# Designing a minibinder against a coactosin-like protein

How can a sheet of strands grip a surface that mixes small, greasy side chains with charged ones? This site, on coactosin-like protein isoform X1 from Bolinopsis microptera, sets alanines and leucines beside lysines and glutamates. A 67-residue minibinder must cover nonpolar patches while leaving charges access to water or a partner. All structures and outcomes here come from a prediction model, and real binding may differ.

Target, possibly one domain of the protein: MPKGVIVDEEAVMAGYADVRDDESETKFLMLTYQDENTKIGVSKSGADYSEVLTDLGGEEGESLRAYVYLRVVTGDEMSKRHKFVLLTWCGPSVPALKKAKMSLEKTLVKNLMRSFAVEIQASELEEMALDNIMDLVRKSGGANYGPGK

Starting binder: RRINNDMYAEYGEIGGIPVIILIEIDVYEDEEFRIIEIKIYIIFLDEDGEELSTIVFTFIFTFPLNQ

A model of the two together, with the target as the first chain:
Amino acid sequence: MPKGVIVDEEAVMAGYADVRDDESETKFLMLTYQDENTKIGVSKSGADYSEVLTDLGGEEGESLRAYVYLRVVTGDEMSKRHKFVLLTWCGPSVPALKKAKMSLEKTLVKNLMRSFAVEIQASELEEMALDNIMDLVRKSGGANYGPGK
Amino acid sequence: RRINNDMYAEYGEIGGIPVIILIEIDVYEDEEFRIIEIKIYIIFLDEDGEELSTIVFTFIFTFPLNQ
Repeated sequence: MPKGVIVDEEAVMAGYADVRDDESETKFLMLTYQDENTKIGVSKSGADYSEVLTDLGGEEGESLRAYVYLRVVTGDEMSKRHKFVLLTWCGPSVPALKKAKMSLEKTLVKNLMRSFAVEIQASELEEMALDNIMDLVRKSGGANYGPGK
Repeated sequence: RRINNDMYAEYGEIGGIPVIILIEIDVYEDEEFRIIEIKIYIIFLDEDGEELSTIVFTFIFTFPLNQ
């Protein structure tokens, strides 16, 4: 039986609450596997999503596994809406066993960070680009649509 | 081109040996074709949950789009 992983629930829930807080400047929470892959914990959080892209695009990003909770703003000129996205990064050099474990273990994270409009799984940096994320968020909107569309 | 990448995994057992089965699905599309690549990994585990060996099956399905 493979050994389990634990989640640093206190730190994760605190960061999750910060991203969801409309009065907080925090826009993202990034979790990584830590302590020889025995723990999922907070790596960083902040207001600037580009910090995530820098980490994922660096040399270590290709072998990195990360969960990112992100606040984005959508909507038209009449109203703006805040949406939350769960991004799962599994770098292209991650071995099959770790990919499989991540696929099984992501439910531990989702049980804590339960509120999001879209879940995106990515293994290439362009899939994590904000433009791509926004496209997927817009497509996931549950607003009414005309008949026959 | 659009790329979709999805993964699904499940614990199992083959011949008394614990395994993880990983299914990875990639979708590629251009103006002429949609290509679906499915990889099925069977990952055999030792008693510590580490990889003993892995067998990979790859299936490729190509669907023409309209002219």

Initially, binder M7 and A9 hydrogen-bond through their backbones to target S103, and E24 forms a salt bridge with target K99. Binder I20, L22, Y41 and I43 cover the target helix around A96, L97, A100 and L104. Each mutant is built on the running best and compared with it, and all substitutions are in the binder.

## The sheet face and its loops

What does E32S/E47D do? It ranks about level with the start, which remains the running best. Loop position 32 makes no steady contact either way. D47 gains a backbone hydrogen bond to target M1, with no evident benefit.

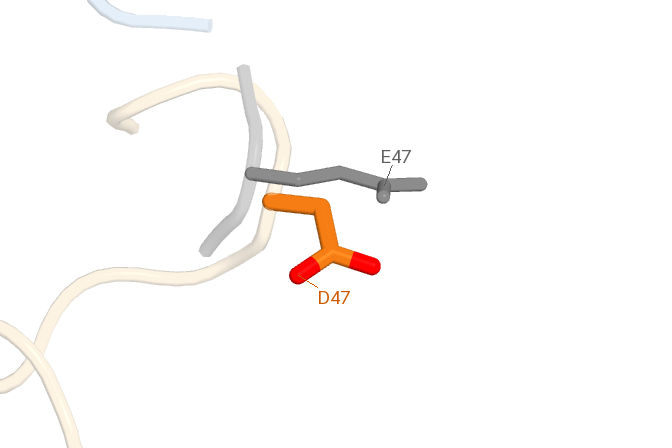
E47D, with no target residue near enough to draw; close-ups show old side chains in gray, new ones in orange and target residues in blue. Here and below, any dashes link polar atoms that lie close in one sampled model; the description keeps to bonds found in a majority of the models.

How does I43K/G49R fare? It ranks far lower, and the model cannot place the binder with confidence. I43, in the third strand, normally rests on target A96 and L97, where burying a charge is probably costly. Arginine in the loop near target K101 may add repulsion.

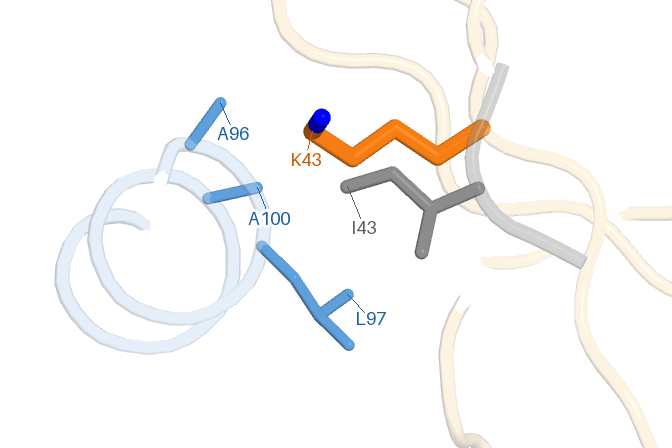
I43K beside target A96, L97 and A100.

What about D6N/L45G/G49E? It comes out behind in the prediction. Glycine gives up L45's packing against target P2 and may loosen the third strand. Neither N6 nor E49 finds a steady partner, so either might also contribute.

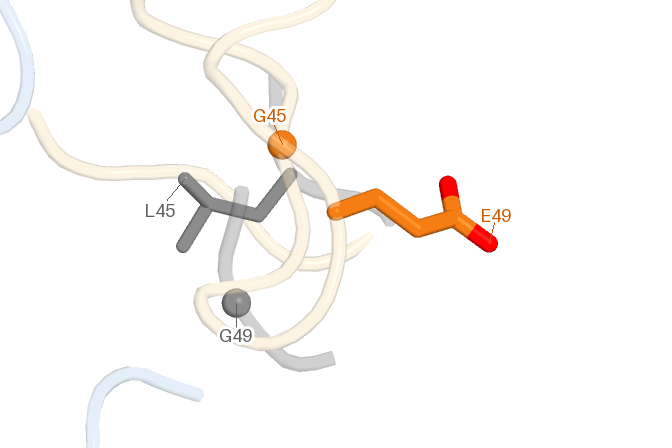
G49E and L45G, with the old binder overlaid on the new pose and no target residue near enough to draw.

What follows from L22F/E24R/Y41L? Predicted binding is weaker. F22 keeps the second strand against target K99 and A100, but R24 replaces the salt bridge to K99 with a nearby like charge. L41 only grazes target A96, and M7 loses its bond to target S103. Charge reversal is a plausible cause, though it is not isolated.

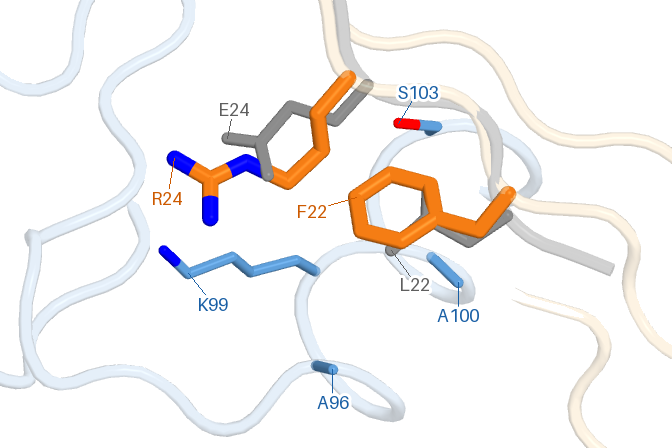
L22F and E24R near target A96, K99, A100 and S103.

Where does Y11W/I43S/D46V rank? It ranks lower. W11 retains the contacts with target P2 and L104, and V46 loses only a glancing touch. Small, polar S43 leaves target A96 and scarcely reaches L97, a loss that extra packing by binder I20 and L45 apparently cannot offset.

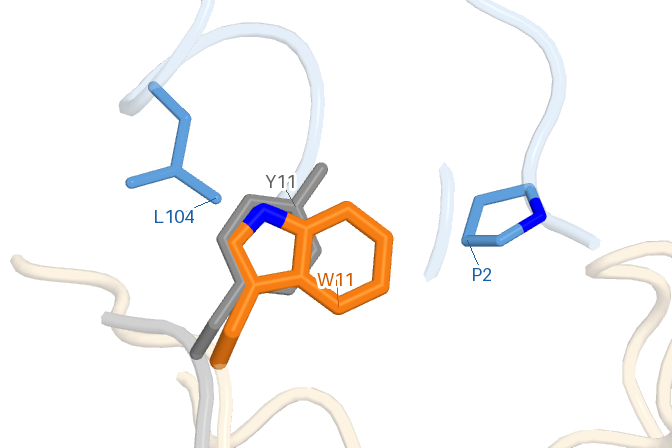
Y11W with target P2 and L104.

## The first strand and the neighboring sheet

What happens with N5Q/T54E? It comes out ahead in the prediction and becomes the running best. Glutamine, one carbon longer than asparagine, turns the first strand's light touch on target Q121 into packing. E54, in the fourth strand, just reaches target A96, which binder L22 now also contacts. Either substitution could contribute.

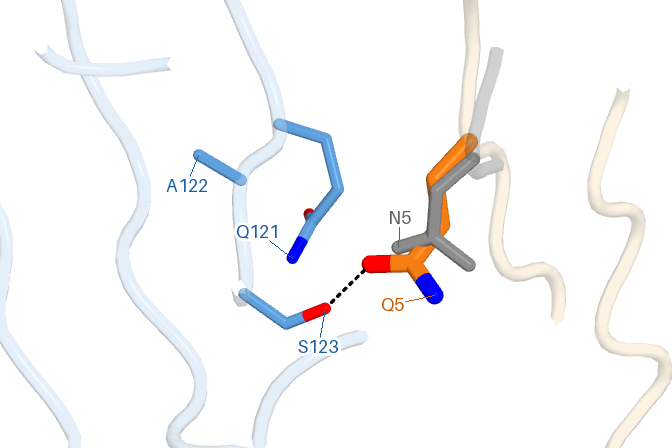
N5Q beside target Q121, A122 and S123.

How does I20V/E54I compare? It ranks about the same and is set aside. The shorter V20 keeps target A100 but loses L104, while I54 grazes target A96 as glutamate does. Position 54 therefore seems not to require a charge.

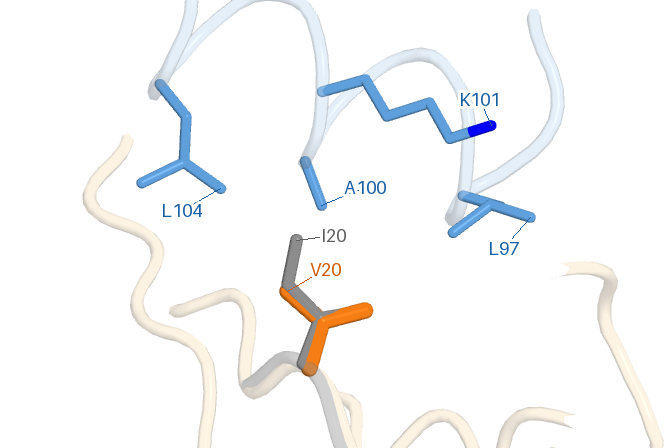
I20V among target L97, A100, K101 and L104.

What is the effect of M7I/Y11I? Predicted binding is essentially unchanged. I7 packs against target K99 and Q121 and preserves the bond to S103, which needs no particular side chain because it uses the backbone. I11 meets target M1, P2 and L104, suggesting that a ring is optional there.

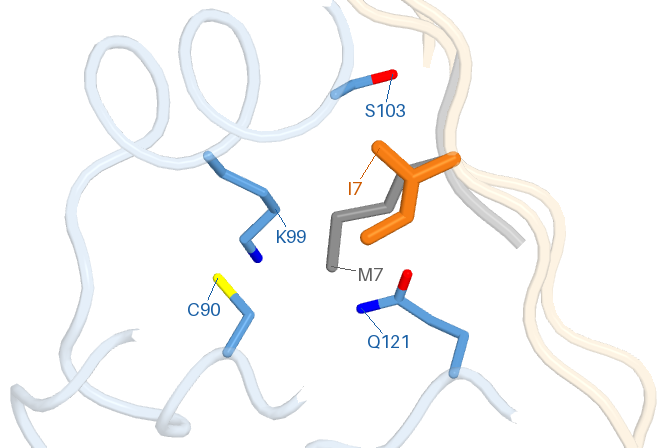
M7I with target C90, K99, S103 and Q121.

How does I20H/E47F/E51Q turn out? It is inferior by the score. H20 contacts target L97 and A100, and both it and binder Y11 lose L104. The two loop substitutions make little contact. Since valine also loses L104 without an evident penalty, histidine's polarity or shape may matter more than that one contact.

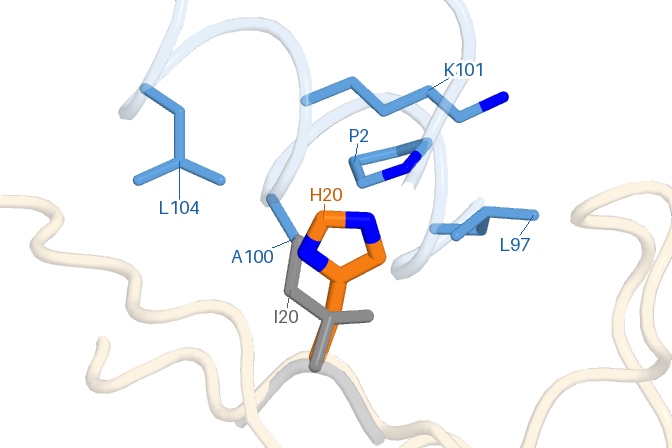
I20H amid target P2, L97, A100, K101 and L104.

What does Y11F/I43L/E54D bring? The mutant ranks lower. F11 still covers target L104, L43 still covers target A96 and L97, and D54 loses only a faint touch on A96. These contacts leave the decline largely unexplained.

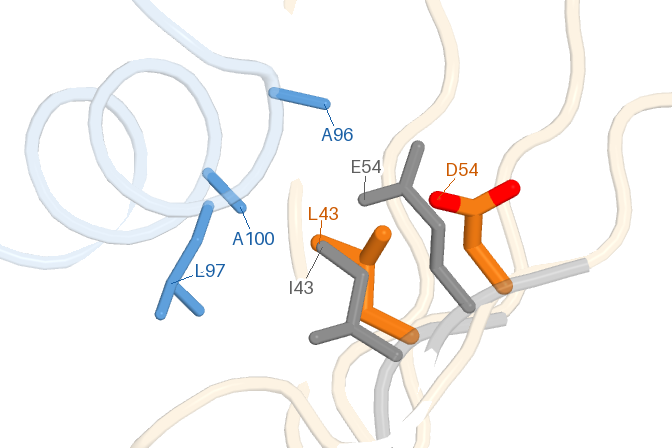
I43L and E54D near target A96, L97 and A100.

And I43L/E47D/E54T? This mutant comes out behind in the prediction. L43 keeps the same partners and D47 brushes target K3, but binder T54 and L22 lose target A96, and M7 loses its bond to target S103. Leucine's branching may fit less well than isoleucine's, although both I43L mutants also replace E54.

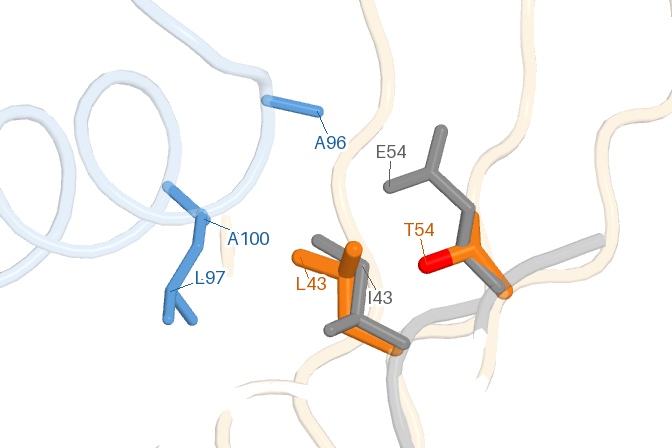
I43L and E54T near target A96, L97 and A100.

## The amino-terminal end and the third strand

What comes of R2K/N4G/E10Y? Predicted binding is stronger, and this becomes the running best. Like arginine, K2 hydrogen-bonds to target S123 and pairs with E127. It adds packing against target E124, E126 and E127 and a backbone hydrogen bond to E126, while binder Q5 gains a hydrogen bond to target Q121. G4 and Y10 touch the target only lightly. Glycine's flexibility may help the strand settle against this acidic patch, but the credit cannot be divided.

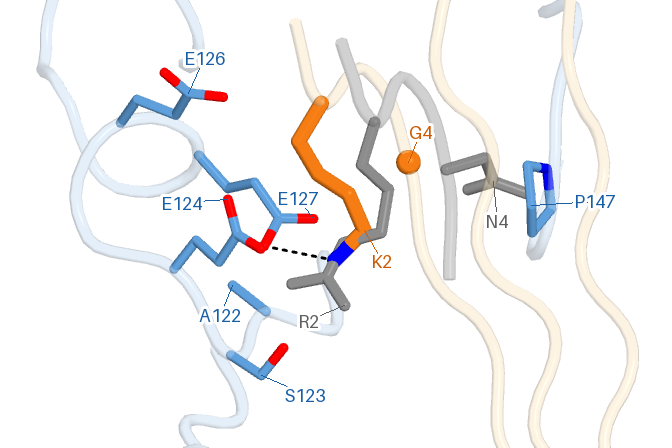
R2K and N4G with target A122, S123, E124, E126, E127 and P147.

How does Q5Y/R34F perform? It ranks about level and is not kept. Y5 trades glutamine's hydrogen bonds for packing along target Q121, A122 and S123, while binder D6 picks up a bond to Q121. These gains may balance the loss. F34 has no steady partner.

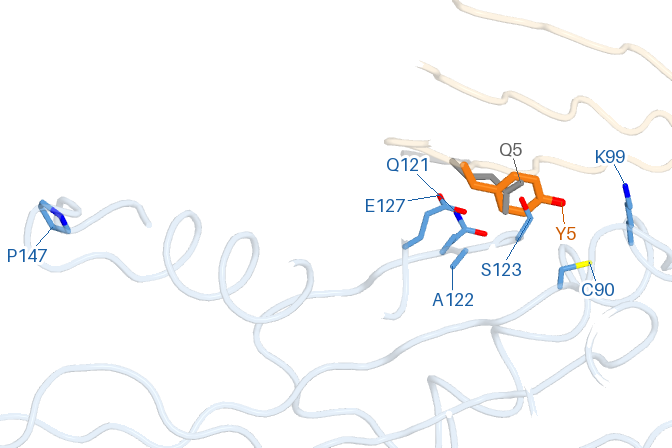
Q5Y with target C90, K99, Q121, A122, S123, E127 and P147.

What does I25L/R34K change? The ranking hardly moves. Both substitutions conserve their chemistry, and neither position, in the second and third strands, holds a steady target contact.

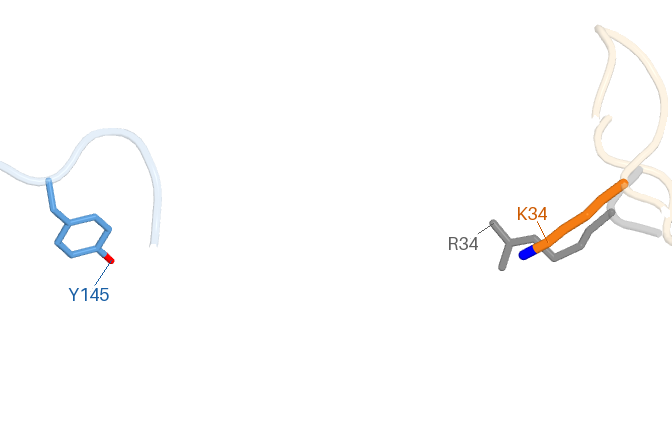
R34K near target Y145.

Where does R1F/K2L/Y10F land? It is inferior by the score. L2 still packs against target E124 and E127, but the salt bridge and hydrogen bonds disappear, as does the bond from binder Q5 to target Q121. F1 loses a light touch on target E126, and F10 behaves like tyrosine. Removing two positive charges beside acidic residues is the likeliest explanation.

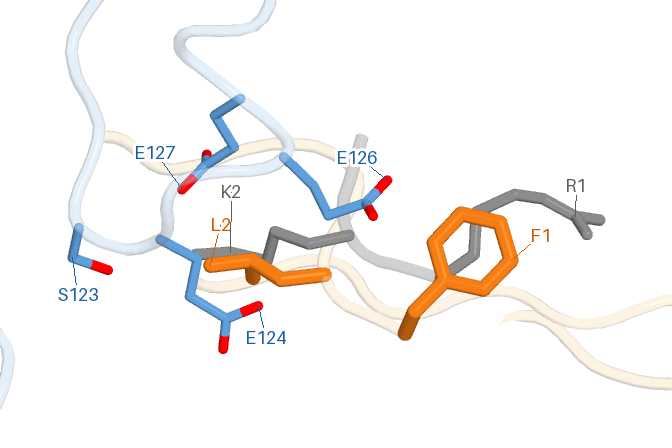
K2L and R1F beside target S123, E124, E126 and E127.

How about Y41M/E50Q? Predicted binding is weaker. M41 only skims target A96, as leucine does in the earlier mutant, suggesting that tyrosine's broad ring covers this small residue better. Q50 also loses a slight loop contact with target L97.

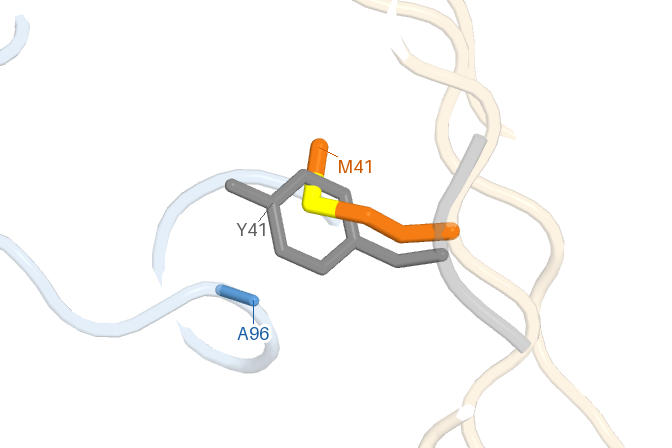
Y41M beside target A96.

What results from D6E/Y28F? The prediction is about even, and the running best stands. E6 keeps both aspartate's charge and its marginal contact with target Q121. Position 28 has no steady partner, with or without its hydroxyl.

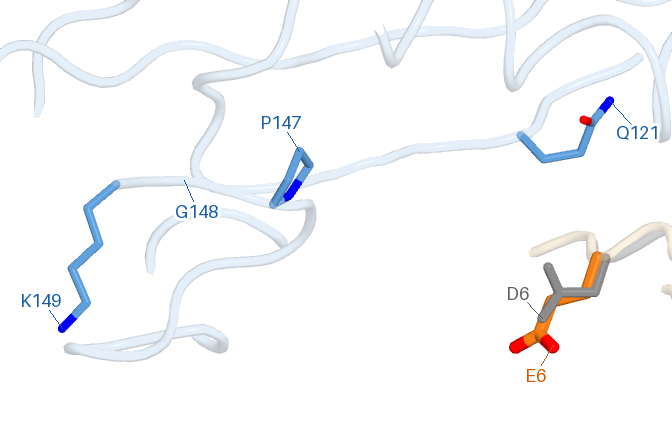
D6E near target Q121, P147, G148 and K149.

What happens under Q5D/E24H/R34K? It ranks lower. D5 keeps hydrogen bonds to target S123 but brings a negative charge close to target E127, and H24 abandons the salt bridge to target K99. Binder K2 and A9 also lose backbone bonds to target E126 and S103, respectively. R34K appears harmless in the earlier mutant, which points to the other two substitutions.

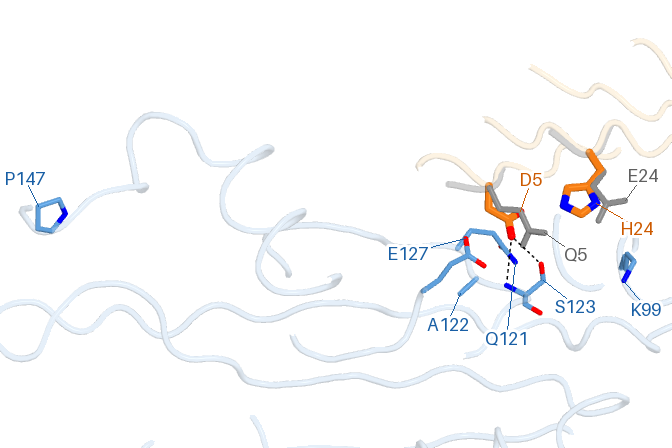
Q5D and E24H with target K99, Q121, A122, S123, E127 and P147.

## What the target asks of a binder

The best design carries R2K/N4G/Q5 in its first strand, the glutamine coming from N5Q, along with E10Y/T54E. It ranks far higher than the start, and its predicted interface is confident.

Final binder: RKIGQDMYAYYGEIGGIPVIILIEIDVYEDEEFRIIEIKIYIIFLDEDGEELSEIVFTFIFTFPLNQ

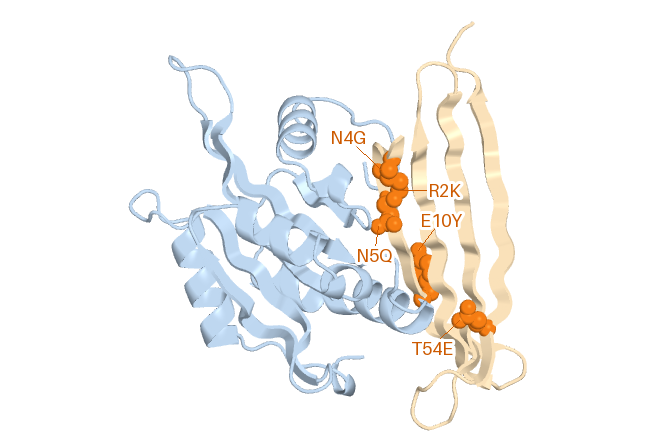
The final complex, with the target pale blue, the binder pale orange and side chains that differ from the start as orange spheres.

The predictions favor a nonpolar center with matched charges around it. Binder I20, L22, Y41 and I43 cover target A96, L97 and A100, with Y11 on target L104. An aromatic ring at 41 and isoleucine at 43 look preferable, whereas positions 7, 11 and 20 accept some hydrophobic alternatives.

Along the first strand, the predictions favor lysine at 2 against the target's acidic patch, a sizable neutral residue at 5 against target Q121, and intact backbone bonds from positions 7 and 9 to target S103. Glutamate at 24 complements target K99.

They disfavor polar or charged residues at 20 and 43, glycine at 45, loss of the amino-terminal positive charges, and like charges facing target K99 or E127. Because every mutant combines substitutions, each of these preferences remains an inference.